# Shaping a helical minibinder against the phosphatase NudJ

A proline, its side chain closed into a ring, sits in a short loop between glutamates on the phosphatase NudJ from Pseudomonadota. This loop, a neighboring helix, several strands and the end of the chain form the site addressed here by a 74-residue helical minibinder. All structures and binding effects below are computed, and however plausible they look, none has been measured.

Target sequence: MSTIWKPHVVVATVLEEDNKYLLVEESVDEKRVLNQPAGHLEPGESLKDAAIRETLEETGRVVSIDYLIGIYLMCSEDFQNTFLRFCFKGKILSYDEDHKLDDDIIRTHWMSKKNLTQQQKKPRSSLVMKAIQDYEKGNKYSLTLLHTDHYYV

Starting binder: HLSEEEREELERMLRRAMRRFARLLALYQKAERKARESSGGDSEKDGELVEQLRAMLQNVMVRIMRIMRRLAEQ

A model of the two together, with the target as the first chain:
């Protein structure tokens, strides 16, 4: 019997205020890396809902999603995994200062693009900076592009 | 029929959804209190937050109901 190949479907959210970006510092294989708030799509979620959930869980921010910046396909460094990443532009509605971060999340940072290129920590994937560049170029796709079939009721 | 492994996964999903619901409810109640006390320019922003949290609560409640229905279909 063959096993059906499946990419990892992930979502990410760009949050920008005053030319700074909200990023999450996480520990991967003993190295600290920076990423947008991001994570896997879960069963029964829309892509938009996953982005809102991951942002709240990883940063304590409740967000709304404005539009899609882009869709990116990438292999992991060891070529063992394929990631299909949907990257959104979000807007912060509130910040829960009492939010406790997951063990894998070290802290959040507001960083300029310049500071990201000069970071001493291990570089994140190329898609972190690519998403910021695409956002700054004005890449914007309506959320109506994304259709979610509802399979209850 | 659900396998033992499938049932355990659904139960894990249910526990996560219940925790998410509890946190969202707390945030919603806080936001709703703030919105009742709002006047002037903050009123629109407070309303947007309340509506976003209401939508998130509704979505999680529906997920909970779906998981419970699947667990009951043995």
């Amino acid at each position: 019997m063959s096993t059906i190949w499946k990419p990892h479907v992930v979502v990410a959210t760009v949050l920008e205020e005053d030319n700074k970006y909200l990023l999450v510092e996480e520990s991967v294989d003993e190295k600290r890396v920076l990423n947008q708030p991001a994570g896997h799509l879960e069963p029964g979620e829309s892509l938009k809902d996953a982005a809102i959930r991951e942002t709240l869980e990883e940063t304590g921010r409740v967000v709304s999603i404005d539009y899609l910046i882009g869709i990116y396909l990438m292999c992991s460094e060891d070529f063992q995994n394929t990631f299909l990443r949907f990257c959104f532009k979000g807007k912060i509605l509130s910040y829960d200062e009492d939010h406790k971060l997951d063990d894998d999340i070290i802290r959040t940072h507001w960083m300029s693009k310049k500071n990201l290129t000069q970071q001493q920590k291990k570089p994140r994937s190329s898609l972190v900076m690519k998403a910021i560049q695409d956002y700054e170029k004005g890449n914007k796709y309506s959320l109506t592009l994304l259709h979610t079939d509802h399979y209850y009721v | 029929h659900l396998s033992e492994e499938e049932r355990e996964e659904l139960e894990r999903m249910l526990r996560r959804a219940m925790r998410r619901f509890a946190r969202l409810l707390a945030l919603y109640q806080k936001a709703e209190r703030k919105a009742r006390e709002s006047s002037g320019g903050d009123s629109e922003k407070d309303g947007e937050l309340v509506e976003q949290l209401r939508a998130m609560l509704q979505n999680v409640m529906v997920r909970i109901m779906r998981i419970m229905r699947r667990l009951a279909e043995q």

Each candidate is made from the current lead, the best design up to that point, and compared with it. Mutations always refer to the binder.

## 1. N59L

Asn59, in the binder's second helix, hydrogen-bonds to Asp49 in a target helix. Were the binder to take on N59L, the predicted result would be a loss of binding.

The candidate has no reliable docked structure, so its contacts cannot be read. Leucine is similar in size to asparagine but cannot donate a side-chain hydrogen bond, and it probably leaves the carboxylate without a partner. The starting design remains the current lead.

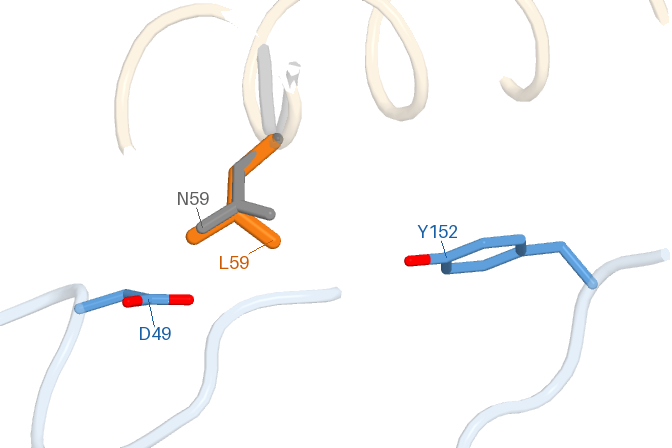
N59L laid onto the earlier design's pose near target Asp49 and Tyr152, with the old side chain in gray, the new one in orange and target residues in blue. These views use one predicted model apiece and draw its polar contacts as dashes; a bond that most other predictions lack is treated as absent in the text.

## 2. L24Q

Leu24, in the first helix, only grazes the target's Leu56. Per the model, binding moves downward after L24Q.

No dependable pose emerges, and so faint a contact hardly explains the loss. One possibility is that leucine helps the binder's helices pack together, a job that polar glutamine does less well. Leu24 stays.

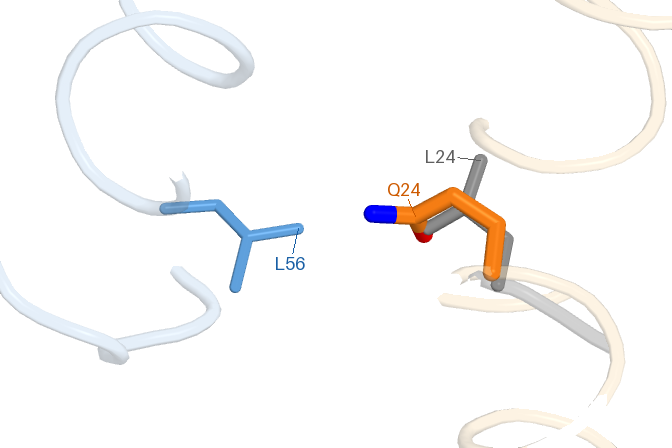
L24Q superimposed on the earlier design's pose, beside target Leu56.

## 3. R20L

Arg20, in the first helix, forms salt bridges with the target's Glu42 and Glu57 and rests against its Arg53, despite their like charges. It seems from the prediction that R20L is unfavorable to binding.

The binder's placement becomes uncertain. Leucine removes the repulsion but also the salt bridges, which suggests that pairing with the glutamates is worth the cost of a positive neighbor. Arg20 is retained.

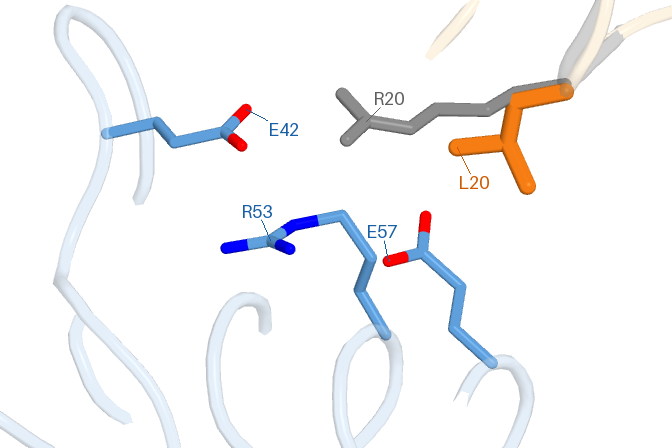
R20L overlaid on the earlier design's pose, with target Glu42, Arg53 and Glu57.

## 4. R63Y

Arg63, in the second helix, pairs with the target's Glu42 and Glu45, hydrogen-bonds to the backbone of its Pro43 and lies near its Arg53. The computed effect of R63Y is severely detrimental to binding.

The model cannot settle on a complex. A bulky, rigid ring may be unable to follow this loop or reach its backbone as a flexible polar chain can. The mutation is discarded.

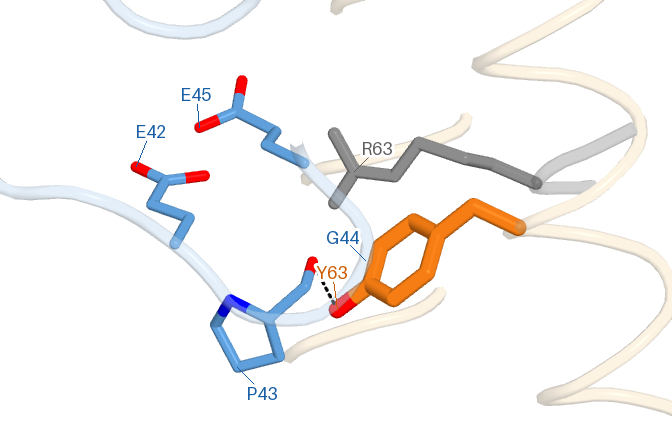
R63Y beside the target loop of Glu42, Pro43, Gly44 and Glu45.

## 5. E48Y

Glu48, early in the second helix, forms a salt bridge with Lys91 and lies against Leu93, both on a target strand. According to the prediction, E48Y makes the binder much worse at holding the target.

No trustworthy pose is available. Tyrosine could in principle cover a leucine, but it has no negative charge to offer the lysine, and its bulk may crowd the strand. Glu48 stays.

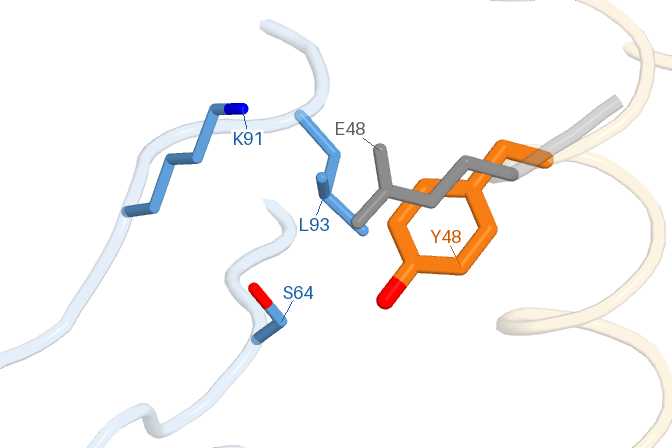
E48Y with target Ser64, Lys91 and Leu93.

## 6. R16K

Arg16, in the first helix, makes only glancing contact with the target's Glu42. As for R16K, the binder is predicted to end up binding better.

Lys16 forms a salt bridge with Glu42. The charge is unchanged, so geometry is the likely cause: lysine's compact amino group may reach the carboxylate more easily than arginine's broad, flat tip. This candidate becomes the current lead.

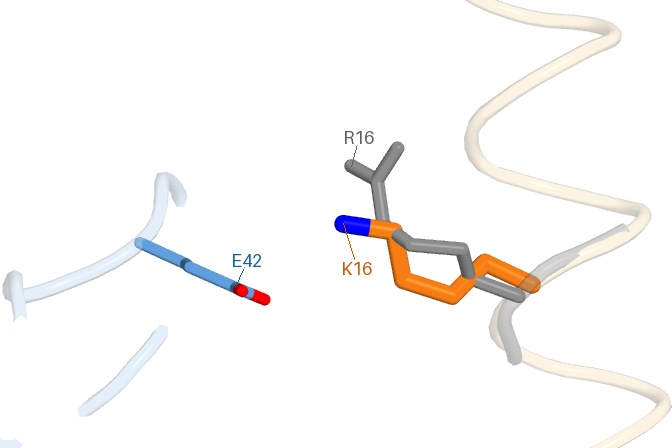
R16K next to target Glu42.

## 7. R66Y

In the current lead, Arg66 of the second helix hydrogen-bonds to the target's His150 and to the backbone of its Tyr151. Were the binder to take on R66Y, no real change in binding would be expected.

Tyr66 finds no lasting partner, and the binder's Arg23 loses its packing on target Leu56. These losses cost little, perhaps because bonds to an exposed chain end compete with water. The current lead keeps Arg66.

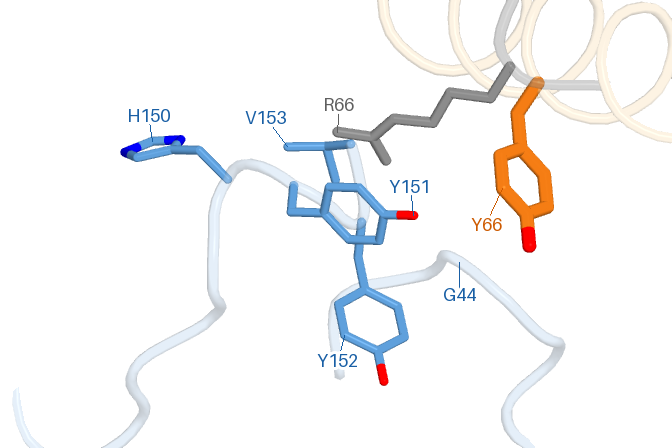
R66Y near target Gly44, His150, Tyr151, Tyr152 and Val153.

## 8. M61Q

Met61, in the second helix, has no persistent contact with the target. Per the model, M61Q moves binding upward relative to the current lead.

Gln61 makes no lasting contact either, so the interface does not explain the gain. Glutamine suits helices and is comfortable in water, so it may benefit the binder's own structure. M61Q joins R16K in the current lead.

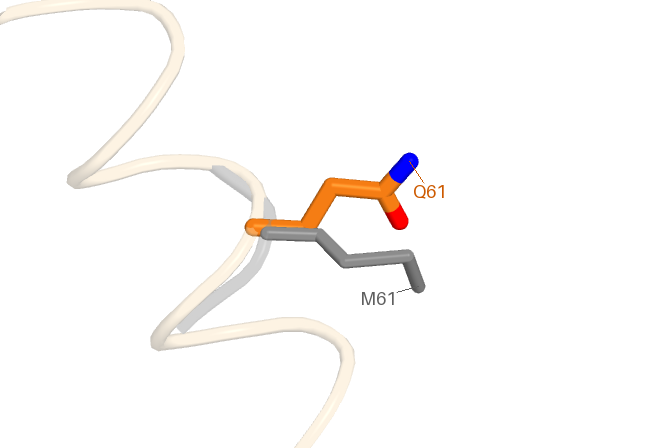
M61Q, with no target residue close enough to be drawn.

## 9. L49Q

The binder's Leu49, in the second helix, nestles against Val62, Leu93 and Ser94 on the target's strands. The calculation suggests that L49Q, placed in the current lead, is unfavorable to binding.

Gln49 still meets Leu93 and Ser94, and even hydrogen-bonds to the serine, but it loses Val62. The binder's Gln52 shifts from target Ser64 toward Ile52 and Val62, while its Arg23 leaves target Leu56. A new hydrogen bond apparently cannot repay the loss of nonpolar packing, and Leu49 stays.

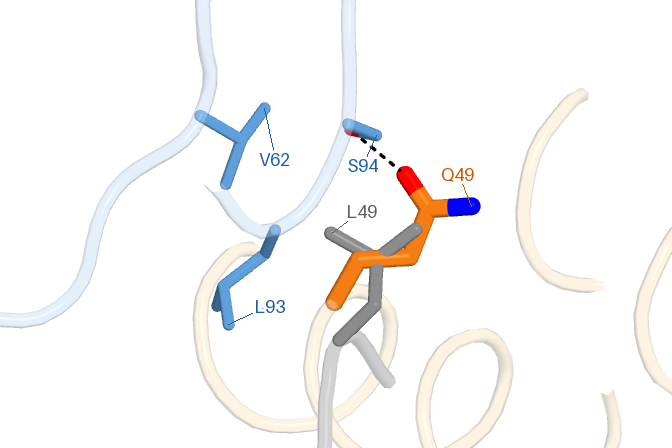
L49Q with target Val62, Leu93 and Ser94.

## 10. L27N

Leu27, in the first helix, packs against the target's Leu56 and Asp96. The predicted effect of L27N on binding is strongly detrimental.

Asn27 merely brushes those residues. The binder's Arg23 loses both its packing on target Leu56 and its salt bridge to Asp96, and its Gln52 leaves target Ser64. Asparagine is a poor cover for a leucine and a weaker helix former, either of which could loosen this region. The mutation is dropped.

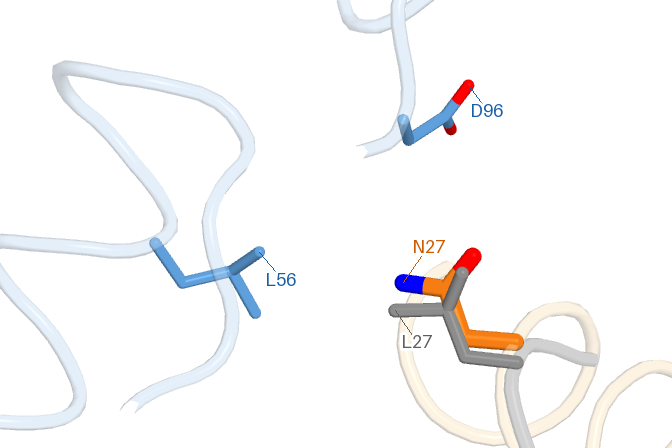
L27N beside target Leu56 and Asp96.

## 11. R20P

This mutation returns to the binder's Arg20, which links the target's Glu42 and Glu57 alongside its Arg53. According to the prediction, R20P leaves the binder worse at holding the target.

Pro20 has no stable contact. The binder's Arg23 and Leu27 come away from target Leu56, and Arg23 loses a hydrogen bond to His99, although binder Arg63 gains a salt bridge to target Glu45. Proline may distort the helix, but since leucine also loses ground here, the missing charge is the likely common cause. Arg20 stays.

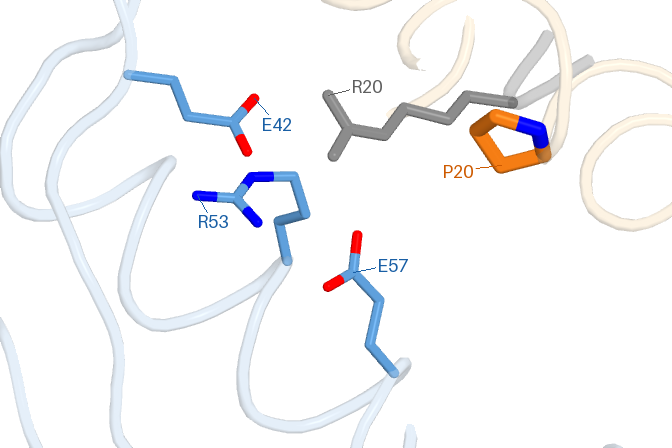
R20P with target Glu42, Arg53 and Glu57.

## 12. L27I and N59D

The binder's Leu27 lies against target Leu56 and Asp96, while its Asn59 hydrogen-bonds to target Asp49. As for L27I and N59D together, the binder ends up binding far worse in the model.

Ile27 only skims target Val62 and Asp96, and Asp59 sets a negative charge beside target Asp49. Binder Arg23 and Gln52 also lose their packing on target Leu56 and Ser64, respectively. Isoleucine's branching near the backbone and the repulsion between aspartates are both plausible causes, but this candidate cannot separate them. Neither mutation is kept.

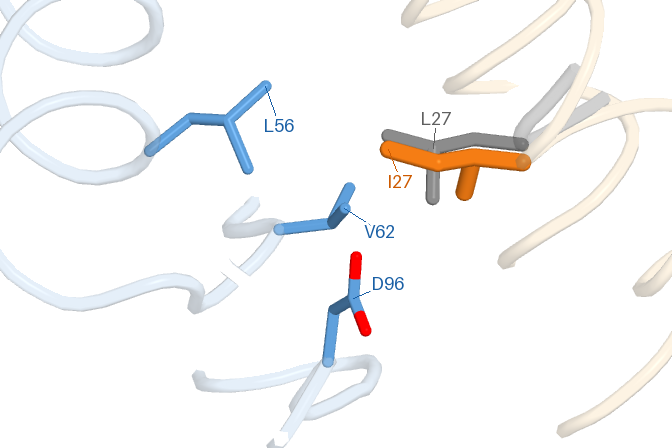
L27I with target Leu56, Val62 and Asp96.

## 13. M13F and R63Q

Met13, in the first helix, lightly touches the target's Pro43. In the current lead, binder Arg63 hydrogen-bonds to that proline's backbone and no longer shows its original salt bridges. Were the binder to take on M13F and R63Q, the predicted result would be an improvement in binding.

Phe13 packs on target Glu42 and Pro43, while Gln63 preserves the backbone bond and settles against Gly44 and Glu45. Binder Leu10, Met56 and Asn59 gain packing on target Pro43, Val62 and Asp49, respectively. In exchange, binder Arg23 loses target Leu56 and Asp96, and binder Leu27 also leaves Asp96.

Aromatic rings pack well on proline, and glutamine supplies a hydrogen bond without placing a positive charge near target Arg53. Either could help, so the credit belongs to the pair. Both enter the current lead.

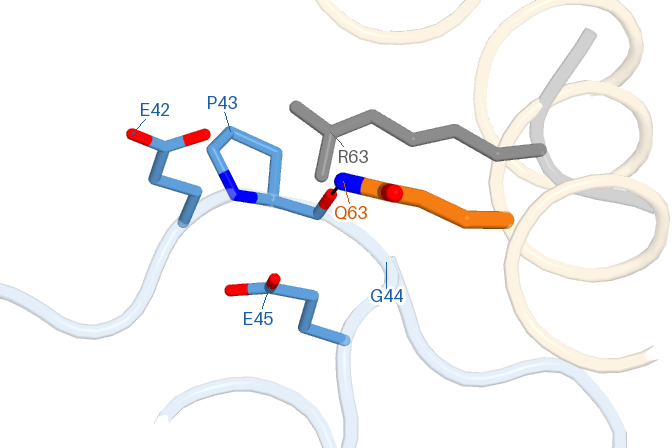
R63Q along target Glu42, Pro43, Gly44 and Glu45.

## 14. L49A

The binder's Leu49 still spans target Val62, Leu93 and Ser94. Per the model, binding falls after L49A.

Ala49 reaches only Leu93. Binder Gln52 loses packing on target Val63 and Ser64, and binder Met56 leaves Val62. Elsewhere, binder Leu27 regains target Asp96 and binder Lys30 pairs with Asp96 and Asp98, apparently without making up the deficit. Together with L49Q, this suggests that the position needs both size and nonpolar character. Leu49 is retained.

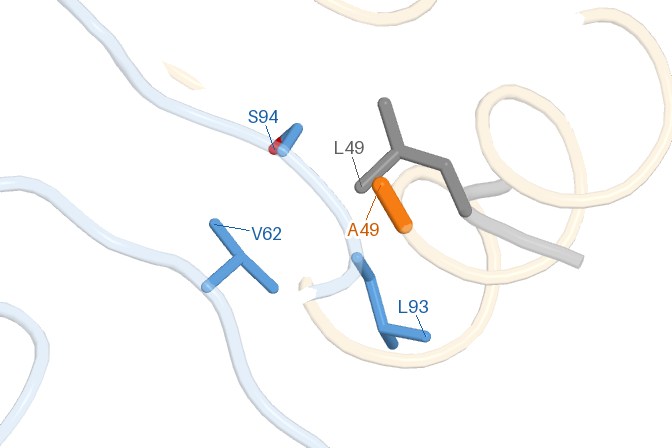
L49A with target Val62, Leu93 and Ser94.

## 15. K45Q

The binder's Lys45, near the start of the second helix, has no regular partner on the target. It seems from the model that K45Q is inconsequential for binding.

Gln45 likewise stays clear of the target. Exchanging one water-friendly side chain for another probably matters little here, and the current lead is unchanged.

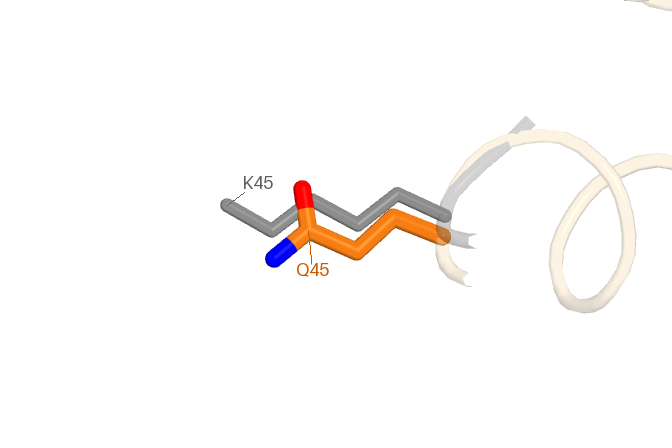
K45Q, with no target residue near enough to show.

## 16. I67V

Ile67, late in the second helix, just reaches the target's Pro43 and Val153. The computed effect of I67V on binding is highly detrimental.

Val67 loses these contacts, and the binder's Leu10 and Phe13 both stop packing on Pro43. Binder Gln52 also leaves target Ser64, while binder Arg23 gains packing on His99. Valine is just one carbon smaller, so the size of the effect suggests that Ile67 braces the nonpolar cluster around the proline. Isoleucine stays.

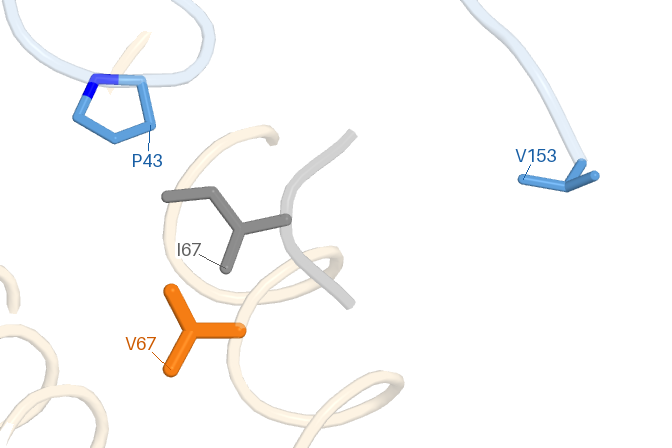
I67V near target Pro43 and Val153.

## 17. R69N

Arg69, near the binder's C-terminus, leans on the target's Tyr151. According to the prediction, R69N makes the binder neither better nor worse at holding the target.

Asn69 makes no sustained contact. As with R66Y, giving up an interaction with the target's tail appears to cost little. The current lead keeps Arg69.

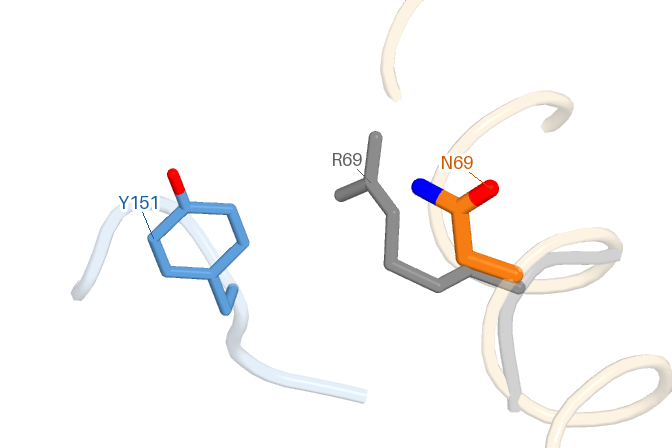
R69N beside target Tyr151.

## 18. F13A

The binder's Phe13 covers target Glu42 and Pro43. As for F13A, the binder is expected to end up binding much more weakly.

Ala13 no longer holds either residue. Binder Leu10 comes off Pro43, and binder Gln52 loses packing on target Val63 and Ser64, while binder Leu27 and Lys45 pick up target Asp96 and Leu93, respectively. This single mutation shows the ring's value over alanine in the model, though it does not reveal how much M13F contributed to the earlier gain. Phe13 stays.

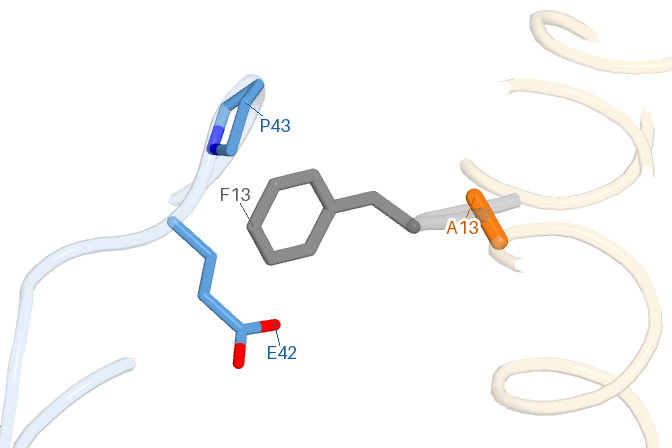
F13A with target Glu42 and Pro43.

## What this target asks of a binder

The best design overall is candidate 13, carrying M13F, R16K, M61Q and R63Q. Its predicted binding is far better than that of the starting design, and its interface is modelled with confidence.

Final binder: HLSEEEREELERFLRKAMRRFARLLALYQKAERKARESSGGDSEKDGELVEQLRAMLQNVQVQIMRIMRRLAEQ

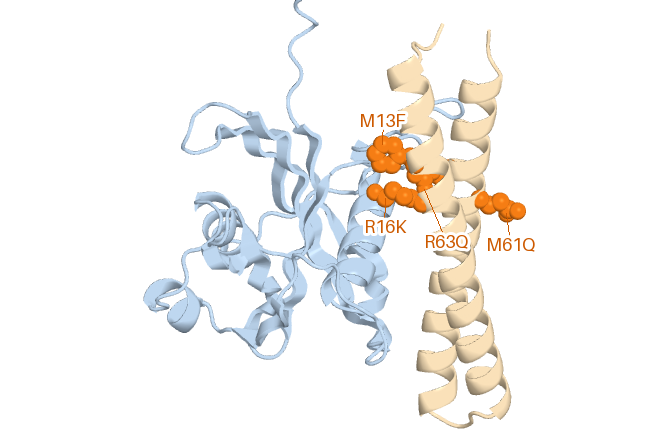
The whole final complex, with the target in pale blue, the binder in pale orange and the side chains that differ from the start as orange spheres.

The predictions favor a nonpolar cluster around the target's Pro43, built from binder Leu10 and Phe13 and probably supported by Ile67. A slender polar residue such as binder Gln63 suits the loop's backbone. Charges are best matched, with binder Lys16 and Arg20 facing target Glu42, Arg20 also reaching Glu57, and binder Glu48 facing target Lys91.

Leucine is favored at binder position 27, against target Leu56, and at position 49, against Val62, Leu93 and Ser94. Binder Asn59 provides a neutral hydrogen-bond donor for target Asp49. Binder Gln52, Leu53 and Met56 fill out the surface around target Val62, although they are not tested by mutation. Away from the main contacts, the model prefers leucine at binder position 24 and glutamine at 61, and tolerates the changes tried at 45, 66 and 69.

The predictions argue against shrinking binder residues 13, 49 or 67, putting polar side chains at 24, 27 or 49, removing the charge at 20, and placing tyrosine at 48 or 63. Leucine at 59 is also disfavored, and aspartate there is suspect, though it is tried only alongside another mutation.